A minibinder for a Bacteroidota inclusion protein, design by design

The target is annotated as a Viral A-type inclusion protein from Bacteroidota, and the sequence used here may be only one domain of it. The binder is a minibinder of 85 residues. No binding was measured at any point: the structures, and the verdicts drawn from them, are all computed by a prediction model.

Target sequence: MKKIALALVGLSMLWACNNSPAQVENSSASTSENSESLKKEVMELHDKVMPQMTPMSKLQGQLMQASVGRADSIDIMTAATELKYAKEAMMVWMREFSSNFEESWSEEEKVAFFKSEKMKMERIDSKTTDALAAGNELLAKLEAQTPAQDSASAAE

Starting binder sequence: MSEESKEELEEAREWLEKALKELEEYVKENPSPEAEEAIKMVKEVLENGKGAKELHEKVKENKEKVPMRLLLAVYYYYFASLEQQ

Predicted starting complex, target first:
Amino acid sequence: MKKIALALVGLSMLWACNNSPAQVENSSASTSENSESLKKEVMELHDKVMPQMTPMSKLQGQLMQASVGRADSIDIMTAATELKYAKEAMMVWMREFSSNFEESWSEEEKVAFFKSEKMKMERIDSKTTDALAAGNELLAKLEAQTPAQDSASAAE
Amino acid sequence: MSEESKEELEEAREWLEKALKELEEYVKENPSPEAEEAIKMVKEVLENGKGAKELHEKVKENKEKVPMRLLLAVYYYYFASLEQQ
């Protein structure tokens, strides 16, 4: 019911041992990663993923159209749904990231926040990459079964 | 579908309006030519939809000089507007 497996990492060790909290803080603070550097990394990752939003929407539409009237449409609709979820995850992230950040936070609070948000953006990047790969692979299979009717693009 | 693109642009517009209000308050205490130009560009985008690409390029080149909330609102709006093309 609870997320106890992860929380138990610190249960006895937090007060019986001296080895966990300081090491984590030192790793966060003692590296070249300060809040401005981490913010830059988060925003660069966002800038990498954001251009994929339009390709995901186009691929989603192509898969939705390809699913019409097919008996095997469940896999096609699943791929289209994963593209939709990846796009929605990015949109939600941008709103929540903007809403939750407080300029008045201490340097340590900003570092912790940007590290957490970097991990979230990495997950969104992976979700986006996986959804695009799965959708493109499926579309390619469908095109191999019913060759594209592209008389105009044959000249290209 | 284009219906999802329209919903996203509507959300992007609302967010950009909020970011503009925050930027206007910020400029009252921190006047700068860059911030005043950004206000003008955001208002033009909101009033007539013109200049989203230019605004996007300006905030992207000046990431360290603009509020992060404005940067994200401009990014969101720009990419949502591309889906209308």

The site on the target is mostly helical. One stretch offers Lys39, Met43, His46, Asp47, Met50, Met53 and Thr54, and another runs from Lys87 through Met91, Trp93, Met94, Arg95 and Phe97 to Ser98 and Ser99. Phe114 adds a further aromatic ring, and a loop contributes Phe101, Glu102 and Glu103. The surface is therefore rich in methionine and aromatic side chains, with charges scattered around them. The starting binder meets it mainly with helix 4, helped by helix 1. Each design below is compared with the best design so far, and replaces it only if predicted to be better.

1. The first design carries p.Met68Leu, at the start of the binder's helix 4. Met68 sits against the target's Lys39, Met43, Phe97 and Phe101. The predicted effect on target engagement is a reduction relative to the best design so far, which stays as it was. The model cannot place Leu68 with confidence, so the old contacts can't be counted on. Perhaps leucine, with its different shape, fills this pocket less well in these surroundings.

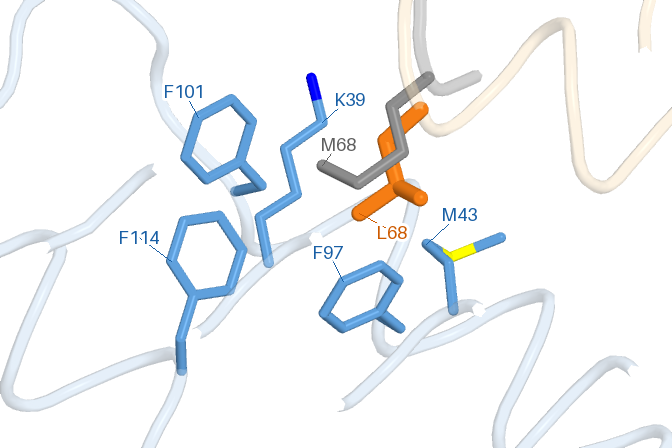
Close-up of p.Met68Leu near the target's Lys39, Met43, Phe97, Phe101 and Phe114, with the old side chain in gray, the new one in orange and the target's residues in blue. Only one of the repeated predictions is pictured each time, with dashes for its possible hydrogen bonds; the text follows the consensus of the predictions, so the two can differ.

2. Three replacements come together: p.Trp15Val in helix 1, p.His56Tyr in helix 3 and p.Leu72Met in helix 4. Trp15 lies against the target's Met94, Arg95 and Ser98, His56 has no steady contact, and Leu72 touches Met43, His46, Met94 and Phe97. The short version for the trio: likely much better binding, and it becomes the best design so far. Val15 keeps only light contact, while Tyr56 now rests on Met50. Met72 reaches Met43, His46, Trp93, Phe97 and Ser98, and the backbone of the binder's Arg69 gains a hydrogen bond to Ser98. Added nonpolar contact from Tyr56 and Met72 may contribute, but the three effects are not separated.

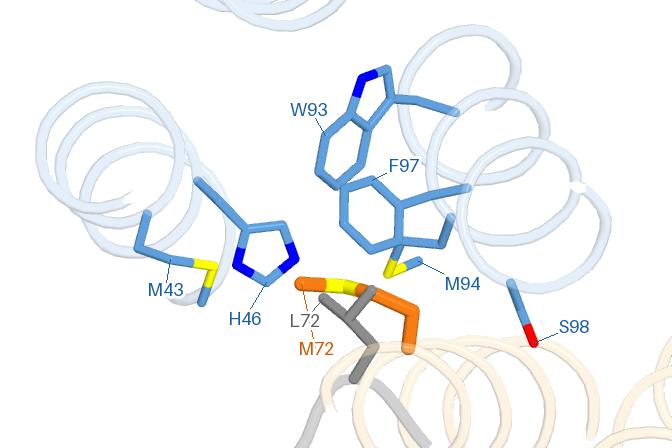
Close-up of p.Leu72Met beside the target's Met43, His46, Trp93, Met94, Phe97 and Ser98.

3. Next come p.Glu11Ile in helix 1 and p.Ala73Ser in helix 4. Glu11 lies along the target's Arg95 and forms a salt bridge with it; Ala73 only grazes Ser98. Versus the best design so far, this pair is predicted to bind about equally well, so nothing is carried forward. Ile11 still touches Arg95 but cannot pair with its charge, and Ser73 still grazes Ser98. Elsewhere, Lys18 gains a salt bridge with Glu102, Val15 settles on Ser98 and Tyr76 on Met94, while Arg69's backbone bond to Ser98 is lost. These gains may offset the missing charge pair.

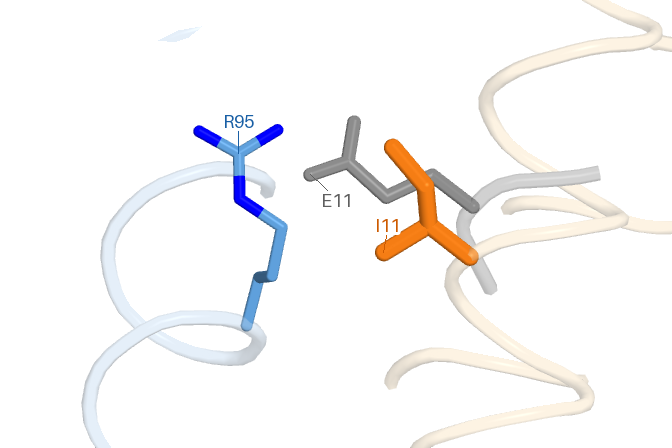
Close-up of p.Glu11Ile beside the target's Arg95.

4. The replacement p.Ala80Asp falls in helix 4, where Ala80 lightly touches the target's Met91. Its predicted effect on target engagement is a reduction relative to the best design so far, which is kept. Asp80 touches Met91 just as lightly. Around it, Met68 loses Phe101, Met72 trades Ser98 for Met94, and Arg69's backbone bond to Ser98 disappears, though the side chain of Lys18 gains a hydrogen bond to the backbone of Ser99. A likely reason is that a negative charge is poorly suited to a place beside a nonpolar methionine.

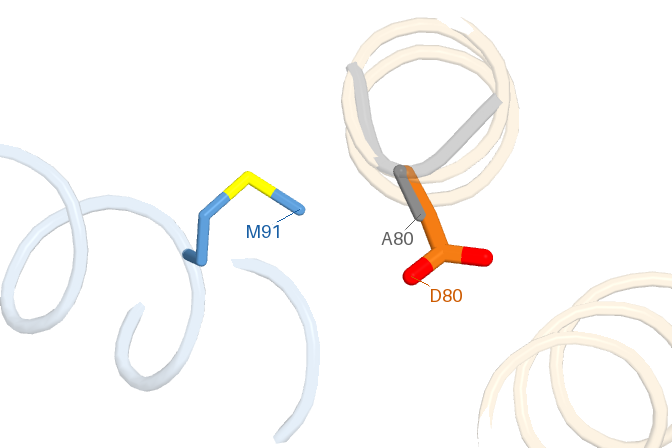
Close-up of p.Ala80Asp beside the target's Met91.

5. Two helix 1 replacements are made at once, p.Glu8Val and p.Glu11Gln. Glu8 rests on the target's Met91, and Glu11 both lies against Arg95 and forms a salt bridge with it. The short version for the pair: likely no real change in binding, and the best design stays as it was. Val8 makes only light contact with Met91, while Gln11 holds a hydrogen bond to Arg95. Glutamine is polar without being charged, so that bond may be a sufficient stand-in for the salt bridge.

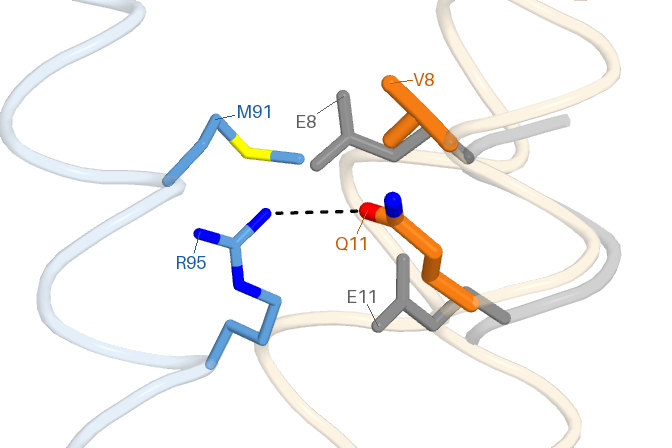
Close-up of p.Glu11Gln and p.Glu8Val beside the target's Met91 and Arg95.

6. In helix 4, p.Phe79Met replaces a ring that lies against the target's Met50, Met53 and Met91. Versus the best design so far, this design is predicted to bind about equally well, and it is not carried forward. Met79 keeps all three contacts and adds Met94. Glu8 gains a salt bridge with Arg95 and Tyr76 a contact with Met94, while the backbone bond from Arg69 to Ser98 is lost. Both side chains are large and nonpolar, which probably explains why either suits this cluster of methionines.

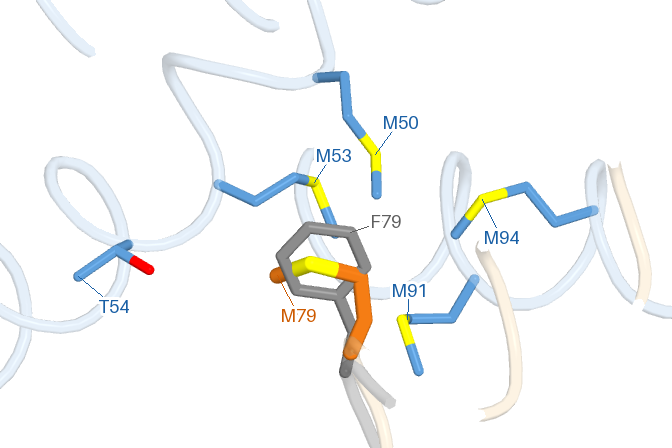
Close-up of p.Phe79Met among the target's Met50, Met53, Thr54, Met91 and Met94.

7. Three helix 4 replacements arrive together: p.Arg69Tyr, p.Tyr75Phe and p.Tyr76Arg. Arg69 is heavily engaged, with a salt bridge to the target's Glu102, side-chain hydrogen bonds to the backbone of Ser98, Ser99 and Phe101, and a backbone bond to Ser98. Tyr75 touches His46, Met50 and Met94, and Tyr76 touches Met91 and Arg95. The predicted effect on target engagement is a large reduction relative to the best design so far, which stays in place. None of the three new side chains can be placed with confidence. One plausible factor is charge, since Tyr69 cannot pair with Glu102 and Arg76 brings a positive charge towards Arg95, but the shares are unknown.

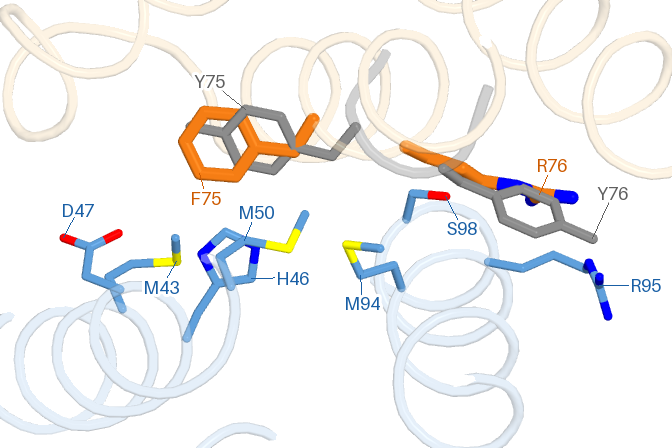
Close-up of p.Tyr75Phe and p.Tyr76Arg near the target's Met43, His46, Asp47, Met50, Met94, Arg95 and Ser98.

8. Here p.Tyr76Asp stands alone. Tyr76, in helix 4, lies across the target's Met91 and Arg95. The short version: likely much worse binding, so the best design is unchanged. Asp76 does form a salt bridge with Arg95 and stays in contact with it, and Met72 gains Met94, but the contact with Met91 is gone. It seems that a new charge pair does not make up for losing a large aromatic side chain here.

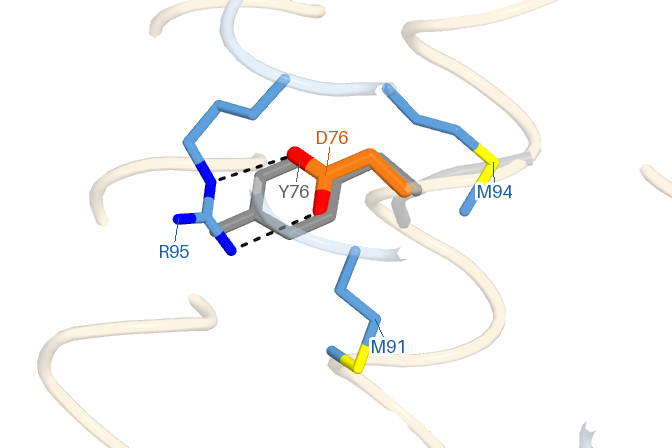
Close-up of p.Tyr76Asp beside the target's Met91, Met94 and Arg95.

9. Near the end of helix 4, p.Leu82Glu and p.Glu83Asn are made together. Leu82 only brushes the target's Thr54, while Glu83 forms a salt bridge with Lys87. Versus the best design so far, the pair is predicted to bind about equally well, and it is set aside. Glu82 still only brushes Thr54, and Asn83 exchanges the salt bridge for a hydrogen bond to Lys87. The side chain of Lys18 also gains a bond to the backbone of Ser99. Keeping a polar link to Lys87 may be enough at this edge.

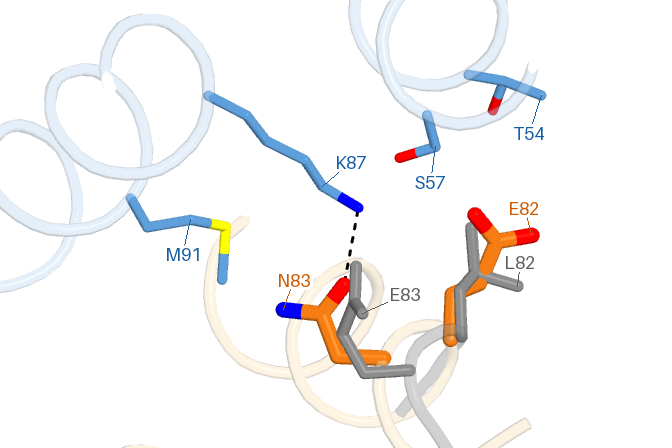
Close-up of p.Glu83Asn and p.Leu82Glu near the target's Thr54, Ser57, Lys87 and Met91.

10. The loop before helix 4 takes p.Lys63Tyr. Lys63 forms a salt bridge with the target's Asp47. The predicted effect on target engagement is a reduction relative to the best design so far, which is retained. Tyr63 rests on Met43 instead and no longer has a link to Asp47. The likely cost is an acidic residue left without its polar partner, which the new nonpolar contact does not repay.

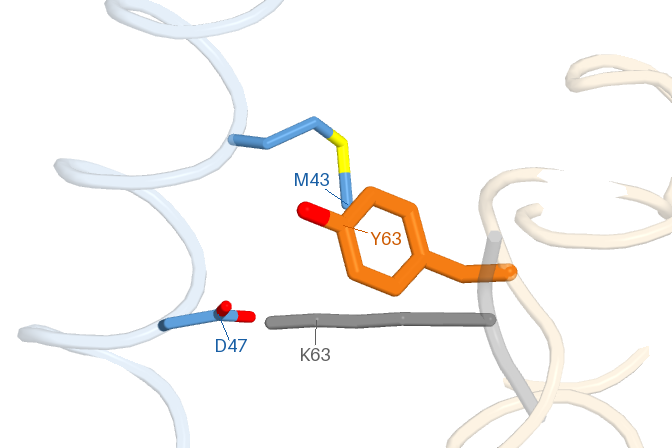
Close-up of p.Lys63Tyr beside the target's Met43 and Asp47.

11. Position 80 in helix 4 is changed again, this time by p.Ala80Val. Ala80 makes light contact with the target's Met91. The short version: likely no real change in binding, and the best design stays as it was. Val80 presses more fully on Met91, Met72 gains Met94, and the side chain of Lys18 bonds to the backbone of Ser99. Valine is nonpolar like alanine, which may be why it is tolerated where aspartate is not, although the added contact brings no clear predicted benefit.

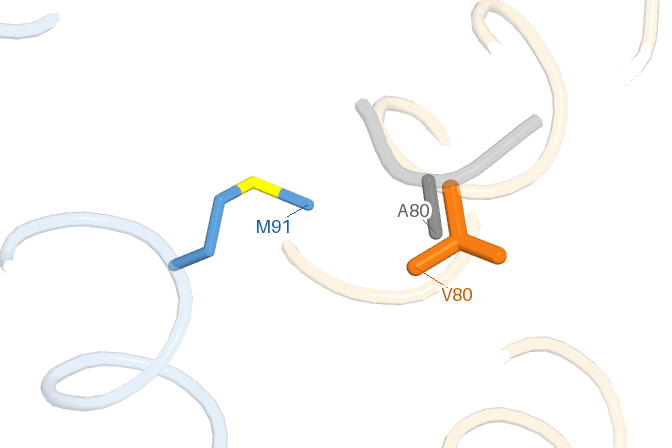
Close-up of p.Ala80Val beside the target's Met91.

12. Helix 4 now takes p.Leu71Met, p.Ala80Gly and p.Glu83Tyr at once. Leu71 grazes the target's Met43, Ala80 grazes Met91, and Glu83 holds its salt bridge with Lys87. Versus the best design so far, this trio is predicted to bind much worse, and it is dropped. Yet Met71 sits more firmly on Met43, Gly80 still grazes Met91, and Tyr83 touches Met53 and Ser57 while its side chain bonds to the backbone of Met53. Tyr76 gains Met94, and Arg69 loses its backbone bond to Ser98. The contacts don't account for so large a drop; glycine, which tends to loosen helices, is one possible cause.

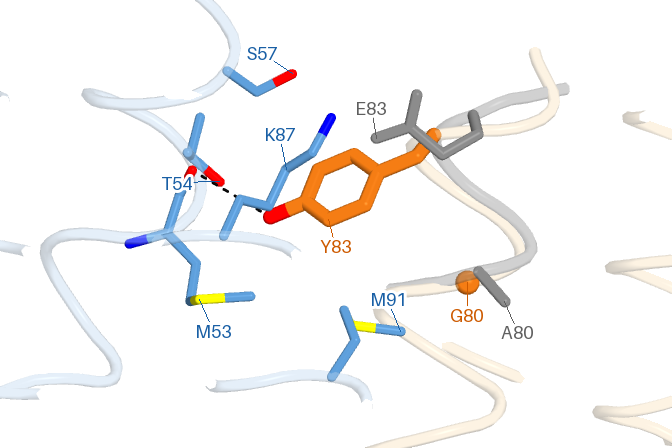
Close-up of p.Glu83Tyr and p.Ala80Gly near the target's Met53, Thr54, Ser57, Lys87 and Met91.

13. Another trio combines p.Glu8Ile in helix 1 with p.Met68Trp and p.Met72Ile in helix 4. Glu8 rests on the target's Met91. Met68 touches Lys39, Met43, Phe97, Phe101 and Phe114, and Met72 touches Met43, His46, Trp93, Phe97 and Ser98. The predicted effect on target engagement is a large reduction relative to the best design so far, which remains. Ile8 barely reaches Met91. Trp68 gains the target's Val42 but loses Phe101, and Ile72 gains Met94 but loses Met43 and Ser98. Glu11 no longer lies against Arg95, though its salt bridge remains, and Arg69's backbone bond to Ser98 is lost. Tryptophan's bulk may disturb the fit, but no single replacement can be blamed.

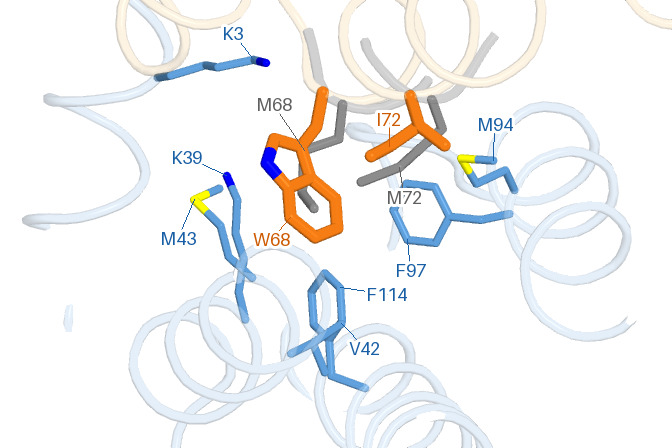
Close-up of p.Met68Trp and p.Met72Ile near the target's Lys39, Val42, Met43, Met94, Phe97 and Phe114.

14. The replacement p.Arg69Lys is tested alone in helix 4. Arg69 pairs with the target's Glu102, and its side chain bonds to the backbone of Ser98, Ser99 and Phe101. The short version: likely better binding, and this becomes the best design so far. Lys69 keeps every one of those contacts, along with the backbone bond to Ser98. Its positive charge explains why the contacts survive, but nothing in them shows why lysine should be favored over arginine.

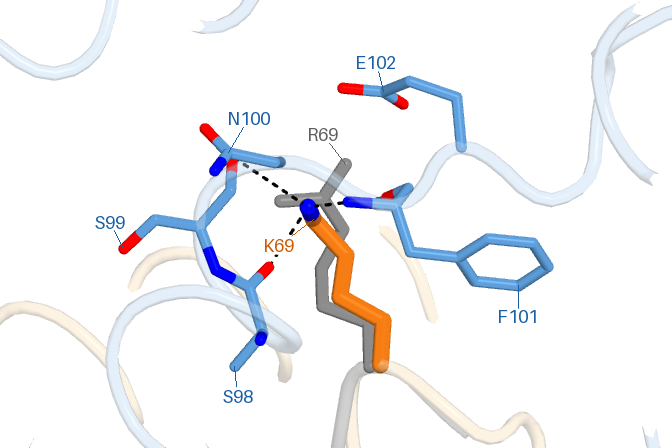
Close-up of p.Arg69Lys near the target's Ser98, Ser99, Asn100, Phe101 and Glu102.

15. Two replacements follow, p.Val42Ala in the binder's helix 2 and p.Met68Leu in helix 4. The binder's Val42 has no steady contact with the target. Met68 touches Lys39, Met43, Phe97, Phe101 and Phe114, and its backbone bonds to Glu103. Versus the best design so far, the pair is predicted to bind better, and it is carried forward. Ala42 still makes no contact. Leu68 gives up Met43 but keeps the rest, and Lys69 gains a backbone bond to Glu103. The same leucine was predicted to be worse in the starting binder, so its effect probably depends on its surroundings, and p.Val42Ala may also contribute.

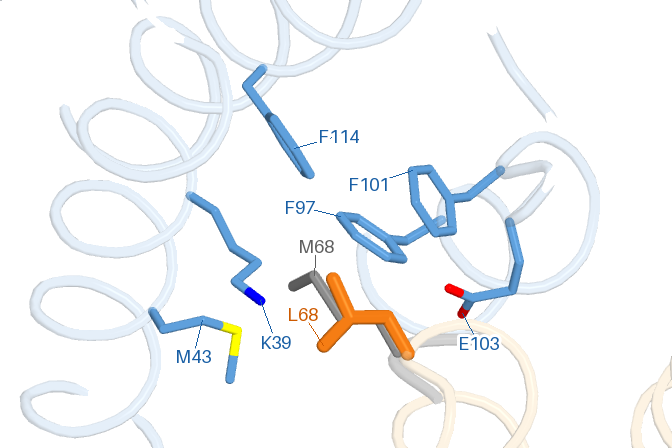
Close-up of p.Met68Leu near the target's Lys39, Met43, Phe97, Phe101, Glu103 and Phe114.

16. In helix 3, p.Lys60Arg changes a residue that lies against the target's Met50. The predicted effect on target engagement is comparable to the best design so far, which is kept. Arg60 makes the same contact. Both side chains are long and positively charged, so a close match is unsurprising.

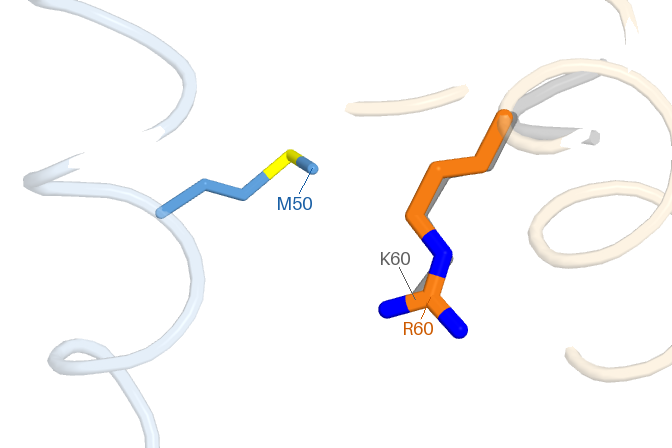
Close-up of p.Lys60Arg beside the target's Met50.

17. The loop position returns with p.Lys63Gln. Lys63 forms its salt bridge with the target's Asp47. The short version: likely no real change in binding, so the replacement is not adopted. Gln63 touches Met43 and keeps a hydrogen bond to Asp47. Unlike tyrosine, it retains a polar link to the acid, which may be what this position needs.

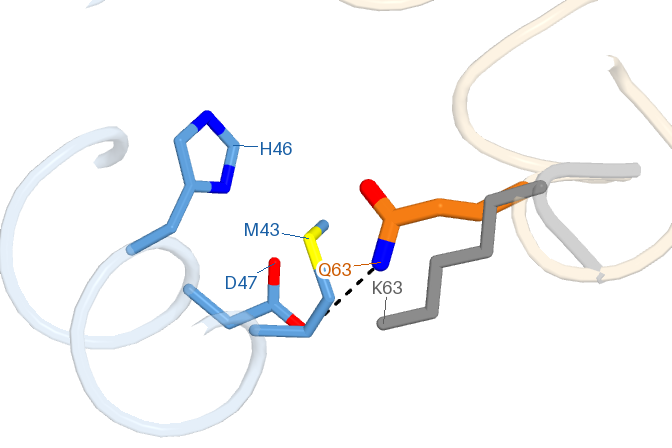
Close-up of p.Lys63Gln near the target's Met43, His46 and Asp47.

The overall best is the fifteenth design, which joins p.Val42Ala and p.Met68Leu to the earlier p.Trp15Val, p.His56Tyr, p.Leu72Met and p.Arg69Lys. It is predicted to bind far better than the starting binder, with a confidently modelled interface.

Final binder sequence: MSEESKEELEEAREVLEKALKELEEYVKENPSPEAEEAIKMAKEVLENGKGAKELYEKVKENKEKVPLKLLMAVYYYYFASLEQQ

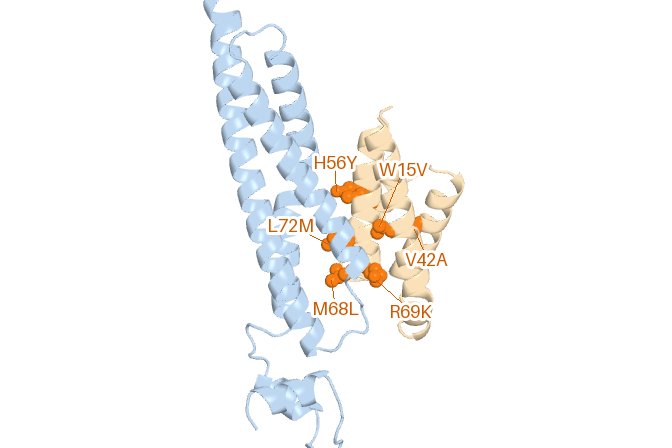
The whole final complex, with the target in pale blue, the binder in pale orange and the side chains that differ from the start as orange spheres.

What does this target want from a binder? The predictions favor a helix 4 that lays nonpolar and aromatic side chains over the target's methionines and phenylalanines. Tyr76 has the clearest support, since aspartate alone there is predicted to be very costly. Position 79 accepts phenylalanine or methionine. Position 80 suits alanine or valine, and a negative charge there is best avoided. Methionine at 72 and tyrosine at 56 belong to the best design, but they arrived together, so their separate worth is unknown. Position 68 wants a nonpolar side chain, with the choice between methionine and leucine depending on the rest of the binder.

Around this core, the predictions favor polar partners matched to the target's charges. Position 69 calls for a positive side chain near Glu102, with lysine preferred to arginine. Position 63 should keep a polar link to Asp47, as lysine and glutamine do and tyrosine does not. Position 83 can meet Lys87 with glutamate or, judging from a paired change, asparagine. Position 11 is more forgiving beside Arg95, and position 60 takes either lysine or arginine against Met50. Tryptophan at 68, glycine at 80 and tyrosine at 83 appeared only in combinations that fared badly, so they call for caution rather than a firm ban.